# Antibody replacements against an HTH gntR-type domain-containing protein

The target is an HTH gntR-type domain-containing protein from *Phytohabitans rumicis*.

Target sequence: MITLGCRTEAPETPMPIPMGYREIAADLRTRIEGGEYKRGEPLPTYRELAALYSVGITTMQRAIRELMFEGLVVGRQGKHLYVTEDAAP

Starting antibody Fv, with each chain numbered sequentially: VH: EVQLVESGGGLVQPGGSLRLSCAASGFTVSNDVMTWVRQAPGKGLEWVSYILTKGDRTYYADSVKGRFTISRDNSKNTLYLQMNSLRAEDTAVYYCARYIRRDDAIIMGVWGQGTLVTVSS VL: DIQMTQSPSSLSASVGDRVTITCQASQDVGIFLNWYQQKPGKAPKLLIYDASNLYTGVPSRFSGSGSGTDFTFTISSLQPEDIATYYCQQDFQLPLTFGQGTKVEIK

A model of the two together, with the target as the first chain:
Amino acid sequence: MITLGCRTEAPETPMPIPMGYREIAADLRTRIEGGEYKRGEPLPTYRELAALYSVGITTMQRAIRELMFEGLVVGRQGKHLYVTEDAAP
Amino acid sequence: EVQLVESGGGLVQPGGSLRLSCAASGFTVSNDVMTWVRQAPGKGLEWVSYILTKGDRTYYADSVKGRFTISRDNSKNTLYLQMNSLRAEDTAVYYCARYIRRDDAIIMGVWGQGTLVTVSS
Amino acid sequence: DIQMTQSPSSLSASVGDRVTITCQASQDVGIFLNWYQQKPGKAPKLLIYDASNLYTGVPSRFSGSGSGTDFTFTISSLQPEDIATYYCQQDFQLPLTFGQGTKVEIK
């Protein structure tokens, strides 16, 4: 189960706060580091992740790109996304 | 001003080794993804390797895996490419390049001038 | 690996002409397609990033469009200083790959 824990309590005059790609990357990083997705395990597709975070596909792709450049996510044949295996350099 | 300056190229025999350096100024090399791209004479551009901003994660083109090692020395603000077991097909101008952040994009916006490596008997 | 195919491989045009170069990716790369200019003996220079955005200092006669697998690079009015080889490049996934290049010359 994927949980989007963006809010704990609404402010005095709440506004919808759509997640930006950096916030999505941070949330997904936390889930990966917390073990929701294990090393070497597939992630949901870009389309599935975009739906889960309620963002457009480009925003989701930018979020994943942040994680790829951090070394947490890797793409494989067939456009599947995987949590990077913890292989030593 | 931000600059990248490659050095260490030259003539080497097949099977030999070279270490390329890319001295950075105007920024701290450890904060960005750093990249090597090469170009054989009269040919197009080929990505060789990059090193990510965190830790030691490094990635290589299949053509150089096991022979080349990308690294950086943050105290000298310098990127390296150790090239072992060189082959004739490694003959190229080698460029270092820096991924920079531009608004919401991460782009290869800063390039060095290149250094020529020639592998020939 | 994602293959990047440019068309044409070379072209010759007059000053003031509209020049169009296409780039086709073998797989969907989203918008993560960049265009570089390289003059003889010089390093590549980034012109367009993320399909359509002009990099700092790039003249407005250069433009890019597309997403997915089909991308277009346009010089609206060719200038003498635009003689160069132009490369598309995807950085959506590893390995990073470049098109084979398009050489642009003045008649």

All structures and effects described here come from a prediction model rather than from measurement, and real binding may differ.

## Step 1: Light Phe92Leu

Light Phe92Leu, in CDR-L3, is predicted to be beneficial. The phenylalanine lies against target Tyr46 and Gln61, whereas leucine keeps only Gln61, and the neighboring light Asp91 now packs against target Arg65. The smaller side chain may let the loop settle better around that arginine. This variant becomes the working design.

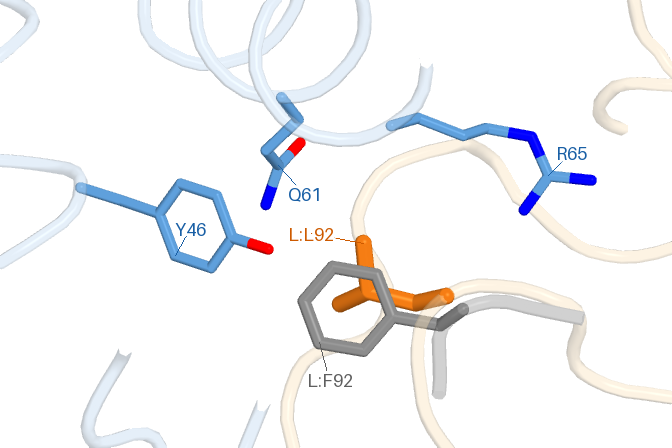
Light Phe92Leu, with the old side chain in gray, the new one in orange, and target Tyr46, Gln61 and Arg65 in blue. These views use one predicted model apiece and draw its polar contacts as dashes; some don't hold up in repeat predictions, and the text doesn't count them.

## Step 2: Heavy Tyr99Phe

Heavy Tyr99Phe, in CDR-H3, is predicted to be neutral. Either ring rests on target Phe69, which suggests that the tyrosine hydroxyl adds little. Elsewhere, heavy Arg57 gains a hydrogen bond to the backbone of target Asp86 and a contact with target Ala88, without a net benefit. The working design keeps tyrosine.

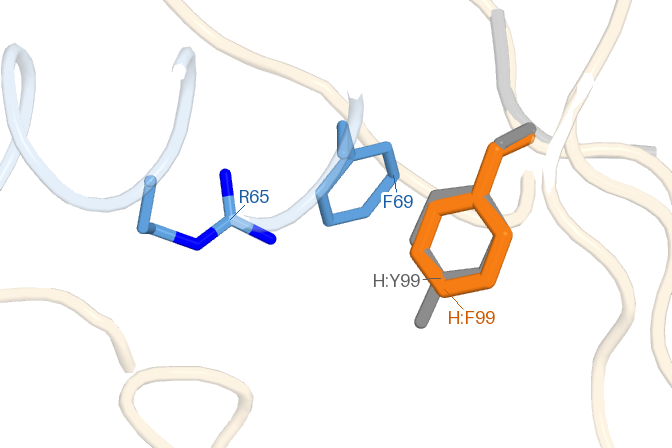
Heavy Tyr99Phe beside target Arg65 and Phe69.

## Step 3: Heavy Arg101His

The CDR-H3 replacement heavy Arg101His is expected to reduce affinity. Arginine forms a salt bridge with target Glu66, although it sits near the like charge of target Arg22. Histidine avoids that repulsion but offers Glu66 only a hydrogen bond, and heavy Asp104 loses its hydrogen bond to target Tyr21. The salt bridge seems worth more than the repulsion costs, and arginine stays.

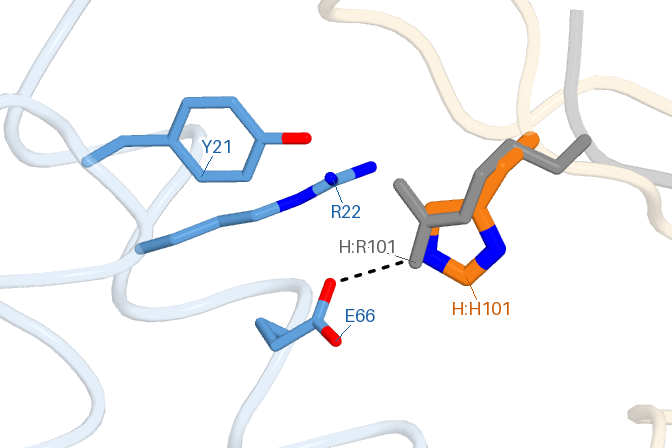
Heavy Arg101His with target Tyr21, Arg22 and Glu66.

## Step 4: Light Asp91Asn

For light Asp91Asn, in CDR-L3, the predicted effect is strongly negative. Aspartate holds target Arg65 through a salt bridge, a backbone hydrogen bond and close packing, while asparagine only grazes it. Because the two side chains are nearly the same size, the missing charge is the likely cause. The replacement is dropped.

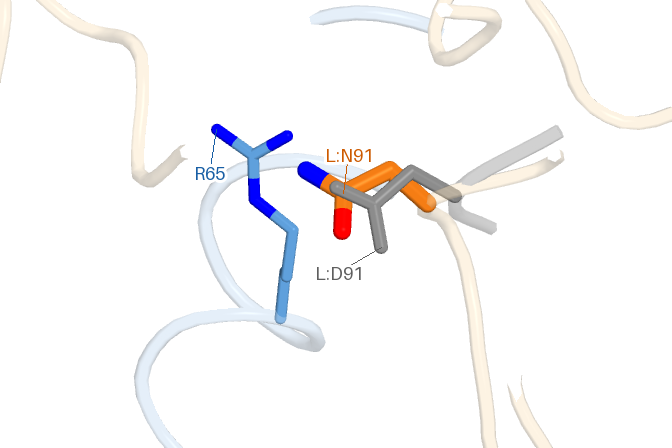
Light Asp91Asn next to target Arg65.

## Step 5: Heavy Tyr99Arg

Heavy Tyr99Arg is strongly disfavored by the calculation. Tyrosine leans on target Phe69, but the arginine variant has no reliably modelled binding arrangement, so its contacts cannot be read. A flexible, positive side chain is plausibly a poor substitute for a ring against this hydrophobic residue. Tyrosine remains.

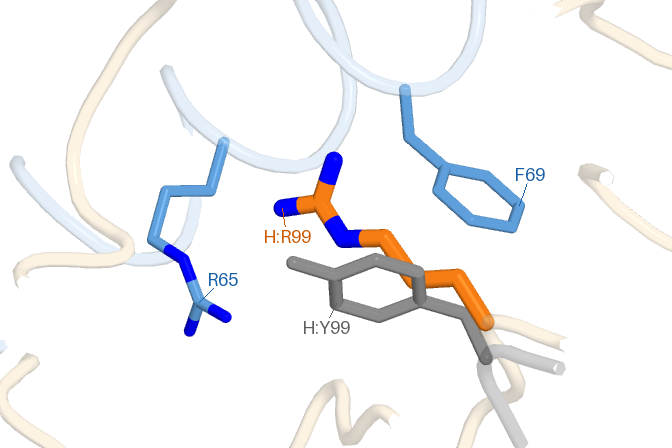
Heavy Tyr99Arg with target Arg65 and Phe69.

## Step 6: Light Asp91Tyr

Light Asp91Tyr is predicted to be highly deleterious. The model cannot place this antibody on the target with confidence, so any explanation is tentative. Tyrosine lacks the charge that pairs with target Arg65, and its bulk may also crowd the site. The working design is unchanged.

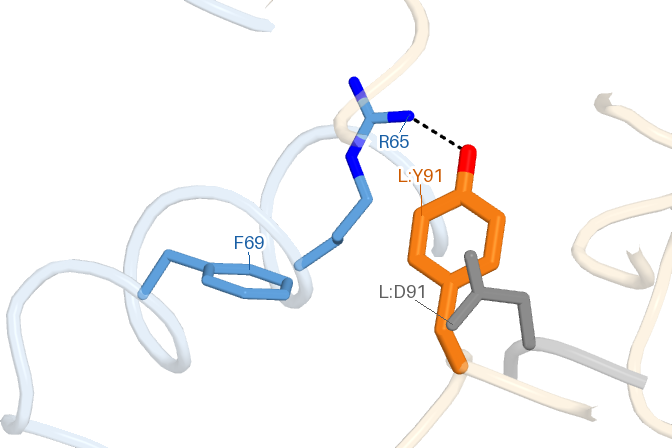
Light Asp91Tyr with target Arg65 and Phe69.

## Step 7: Light Asp91Gly

With light Asp91Gly, the antibody is predicted to bind much more weakly. Glycine has no side chain and makes no lasting contact with the target. Target Arg65 changes partners, trading its backbone hydrogen bond from heavy Ile106 to heavy Asp104 and forming a salt bridge with light Asp50. These substitutes apparently cannot make up for the original arrangement, and aspartate stays.

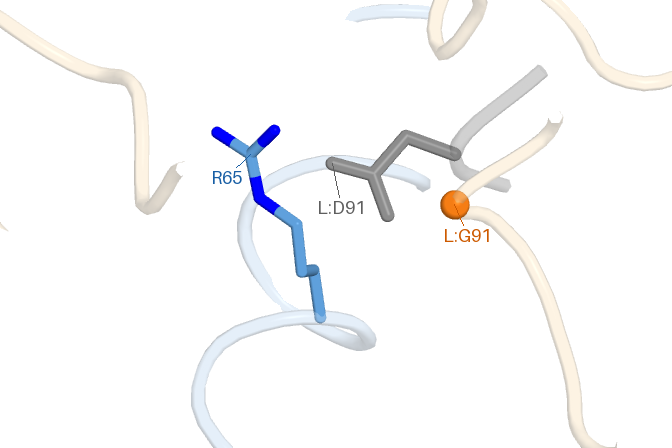
Light Asp91Gly and target Arg65.

## Step 8: Light Asp91Gln

Light Asp91Gln is expected to reduce affinity greatly. The longer, neutral side chain merely brushes target Arg65 and Phe69, and Arg65 switches partners as it does with glycine. A new hydrogen bond from light Gln27 to the backbone of target Gly78, also seen with asparagine, does not compensate. Asparagine, tyrosine, glycine and glutamine differ widely in shape but all lack the negative charge, which is probably what this position needs. Aspartate is retained.

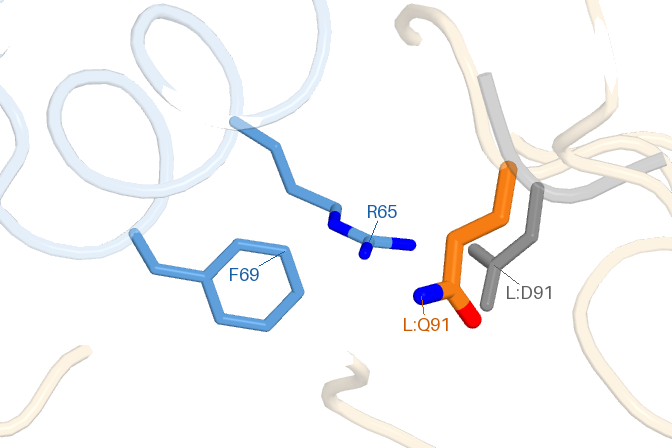
Light Asp91Gln near target Arg65 and Phe69.

## Step 9: Heavy Arg57Lys

Heavy Arg57Lys, in CDR-H2, is expected to enhance affinity. Both residues lie against target Gly71, hydrogen-bond to its backbone and form a salt bridge with target Asp86. Lysine gives up arginine's contacts with target Thr84 and the Glu85 backbone but packs against Asp86, while light Asp91 loses its packing on target Arg65. The compact charged tip may fit better here, though the contacts alone do not explain the gain. Lysine enters the working design.

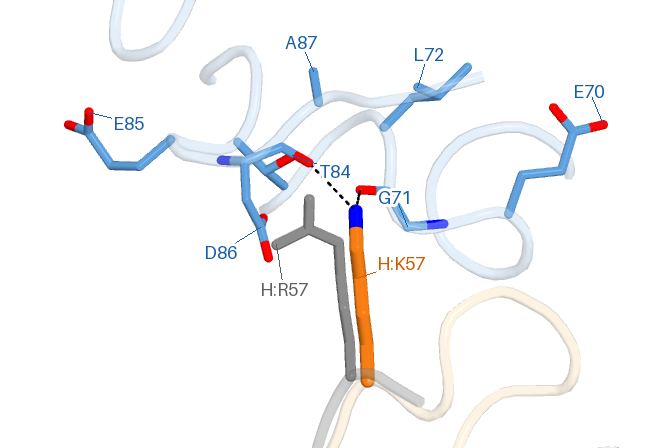
Heavy Arg57Lys among target residues including Gly71, Thr84, Glu85 and Asp86.

## Step 10: Heavy Leu52Tyr and heavy Asp104Lys

Together, heavy Leu52Tyr in CDR-H2 and heavy Asp104Lys in CDR-H3 have a strongly negative predicted effect. Leucine contacts target Phe69, whereas tyrosine lies against target Glu70. Heavy Lys104 keeps the aspartate's packing on target Tyr21 and Arg62 and its backbone hydrogen bond to Arg62, but loses the hydrogen bond to Tyr21 and brings positive charge near an arginine.

Heavy Lys57 also loses its hydrogen bond to target Gly71 and its salt bridge with target Asp86. Either replacement could be responsible, and neither is kept.

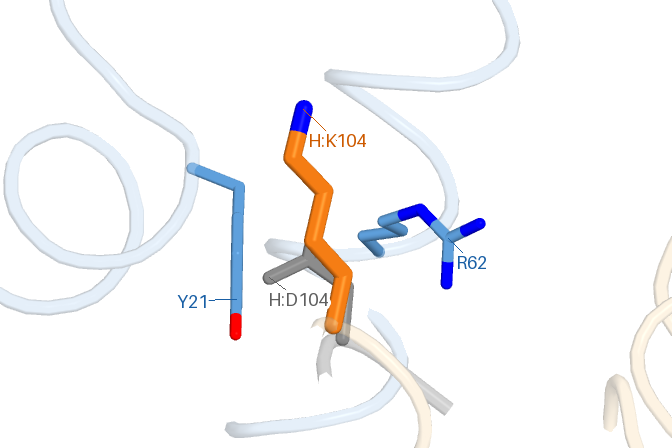
Heavy Asp104Lys with target Tyr21 and Arg62.

## Step 11: Heavy Thr53Pro

The calculation disfavors heavy Thr53Pro, in CDR-H2. Both residues make only glancing contact with target Phe69, so the contacts offer no explanation. Proline restricts the backbone and might distort the loop carrying heavy Leu52 and Lys57. Threonine stays.

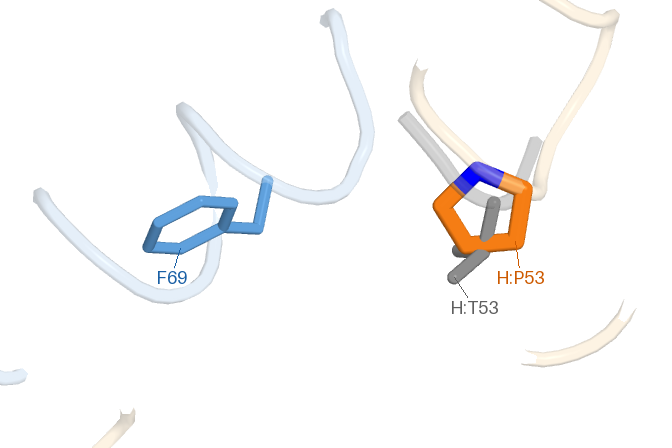
Heavy Thr53Pro near target Phe69.

## Step 12: Light Ile31Leu

Light Ile31Leu, in CDR-L1, is predicted to be deleterious. Both isomers rest against target Thr58, and no change in contacts accounts for the difference. Isoleucine branches closer to the backbone, which may suit this spot better. The working design keeps it.

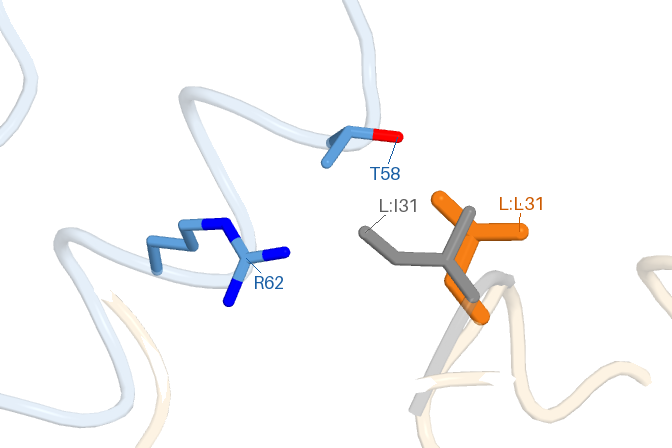
Light Ile31Leu with target Thr58 and Arg62.

## Step 13: Heavy Val33Leu

The CDR-H1 variant heavy Val33Leu is predicted to bind far more weakly. Leucine still touches target Phe69, as valine does, but heavy Lys57 loses its salt bridge with target Asp86. The extra bulk may shift the target enough to disturb that pairing. Valine is retained.

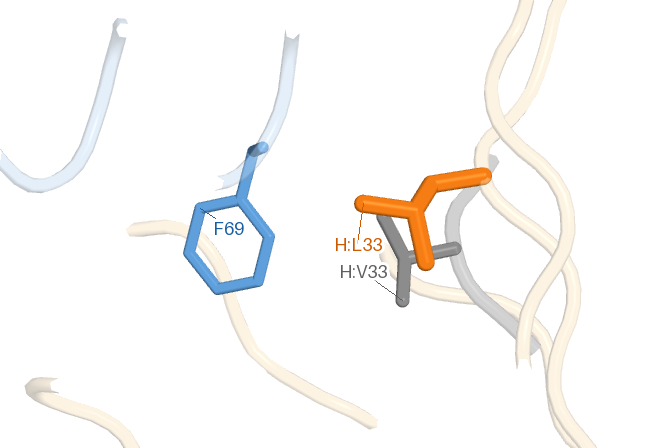
Heavy Val33Leu against target Phe69.

## Step 14: Heavy Val29Ile and light Leu96Tyr

The combination of heavy Val29Ile in CDR-H1 and light Leu96Tyr in CDR-L3 is favored by the calculation. Heavy position 29 has no persistent target contact before or after. Light Leu96 has none either, but tyrosine reaches far enough to brush target Arg65 and Phe69.

Heavy Tyr50 now packs against target Phe69, and light Asp91 regains its packing on target Arg65. The new ring may fill space and support these contacts, but neither replacement is tested alone, so the credit cannot be assigned. Both join the working design.

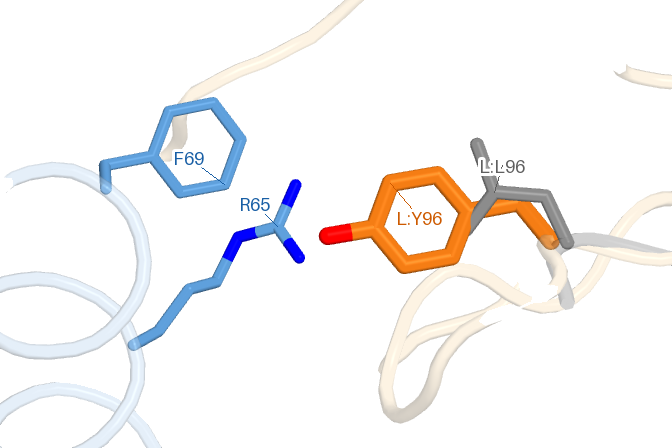
Light Leu96Tyr with target Arg65 and Phe69.

## Step 15: Heavy Tyr99Val and light Gln27Asn

Heavy Tyr99Val with light Gln27Asn, in CDR-L1, is expected to reduce affinity sharply. Valine still meets target Phe69, but heavy Tyr50 and Leu52 lose their packing there, as heavy Lys57 does on target Asp86. Light Gln27 skims target Gly78 and Lys79, and asparagine reaches only Gly78.

New contacts form from heavy Tyr50 and light Gln93 to target Met68, and from heavy Tyr59 to target Gly71. Removing the ring may rearrange the cluster around Phe69, although the light replacement could contribute. Both are discarded.

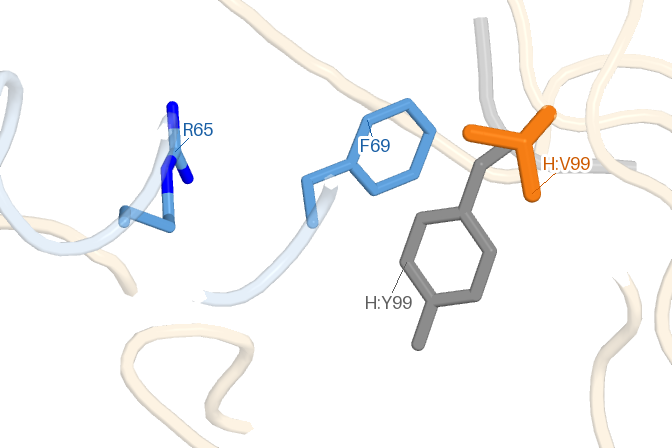
Heavy Tyr99Val beside target Arg65 and Phe69.

## Step 16: Heavy Tyr99Phe and light Leu33Val

Pairing heavy Tyr99Phe with light Leu33Val, in CDR-L1, is predicted to be neutral. Phenylalanine again preserves the contact with target Phe69. Light position 33 makes no stable target contact with either side chain, and the adjacent light Phe32 loses its packing on target Arg65 at no evident net cost. The working design stays as it is.

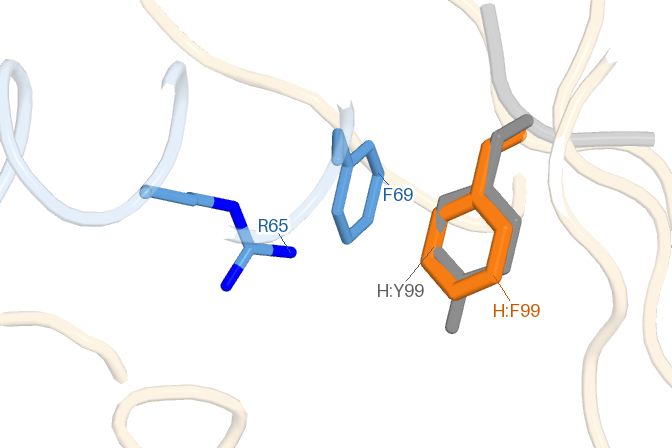
Heavy Tyr99Phe with target Arg65 and Phe69.

## The final design

The best design is the working design from step 14, carrying heavy Val29Ile, heavy Arg57Lys, light Phe92Leu and light Leu96Tyr. It is predicted to bind much more tightly than the starting antibody.

Final sequences: VH: EVQLVESGGGLVQPGGSLRLSCAASGFTISNDVMTWVRQAPGKGLEWVSYILTKGDKTYYADSVKGRFTISRDNSKNTLYLQMNSLRAEDTAVYYCARYIRRDDAIIMGVWGQGTLVTVSS VL: DIQMTQSPSSLSASVGDRVTITCQASQDVGIFLNWYQQKPGKAPKLLIYDASNLYTGVPSRFSGSGSGTDFTFTISSLQPEDIATYYCQQDLQLPYTFGQGTKVEIK

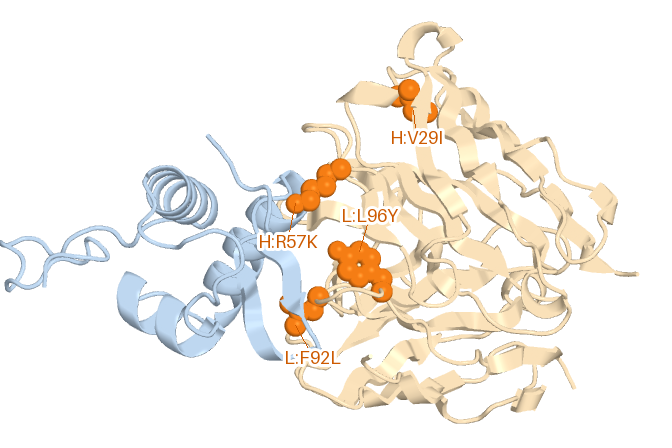
The whole final complex, with the target in pale blue, the antibody in pale orange and the side chains that differ from the start as orange spheres.

## What this target wants from a binder

The predictions favor an interface built around target Arg65 and Phe69. Arg65 is best met by a negative aspartate at light 91, supported by the backbone of heavy Ile106. Phe69 is surrounded by heavy Val33, Tyr50, Leu52, Tyr99 and Ile106. Within this hydrophobic cluster, the calculation prefers a small valine at heavy 33 and an aromatic ring, tyrosine or phenylalanine, at heavy 99.

Around that center, the favored design has complementary charges: heavy Arg101 for target Glu66, lysine in preference to arginine at heavy 57 for target Asp86, and light Asp50 for target Arg62, with heavy Asp104 engaging target Tyr21 and Arg62. Leucine is preferred at light 92 against target Gln61, and isoleucine at light 31 against target Thr58. Heavy Ile29 and light Tyr96 are favored as a pair.

The predictions argue most strongly against neutralizing light 91, enlarging heavy 33, removing the ring at heavy 99, or combining heavy Leu52Tyr with Asp104Lys. Histidine at heavy 101, proline at heavy 53 and leucine at light 31 are also disfavored.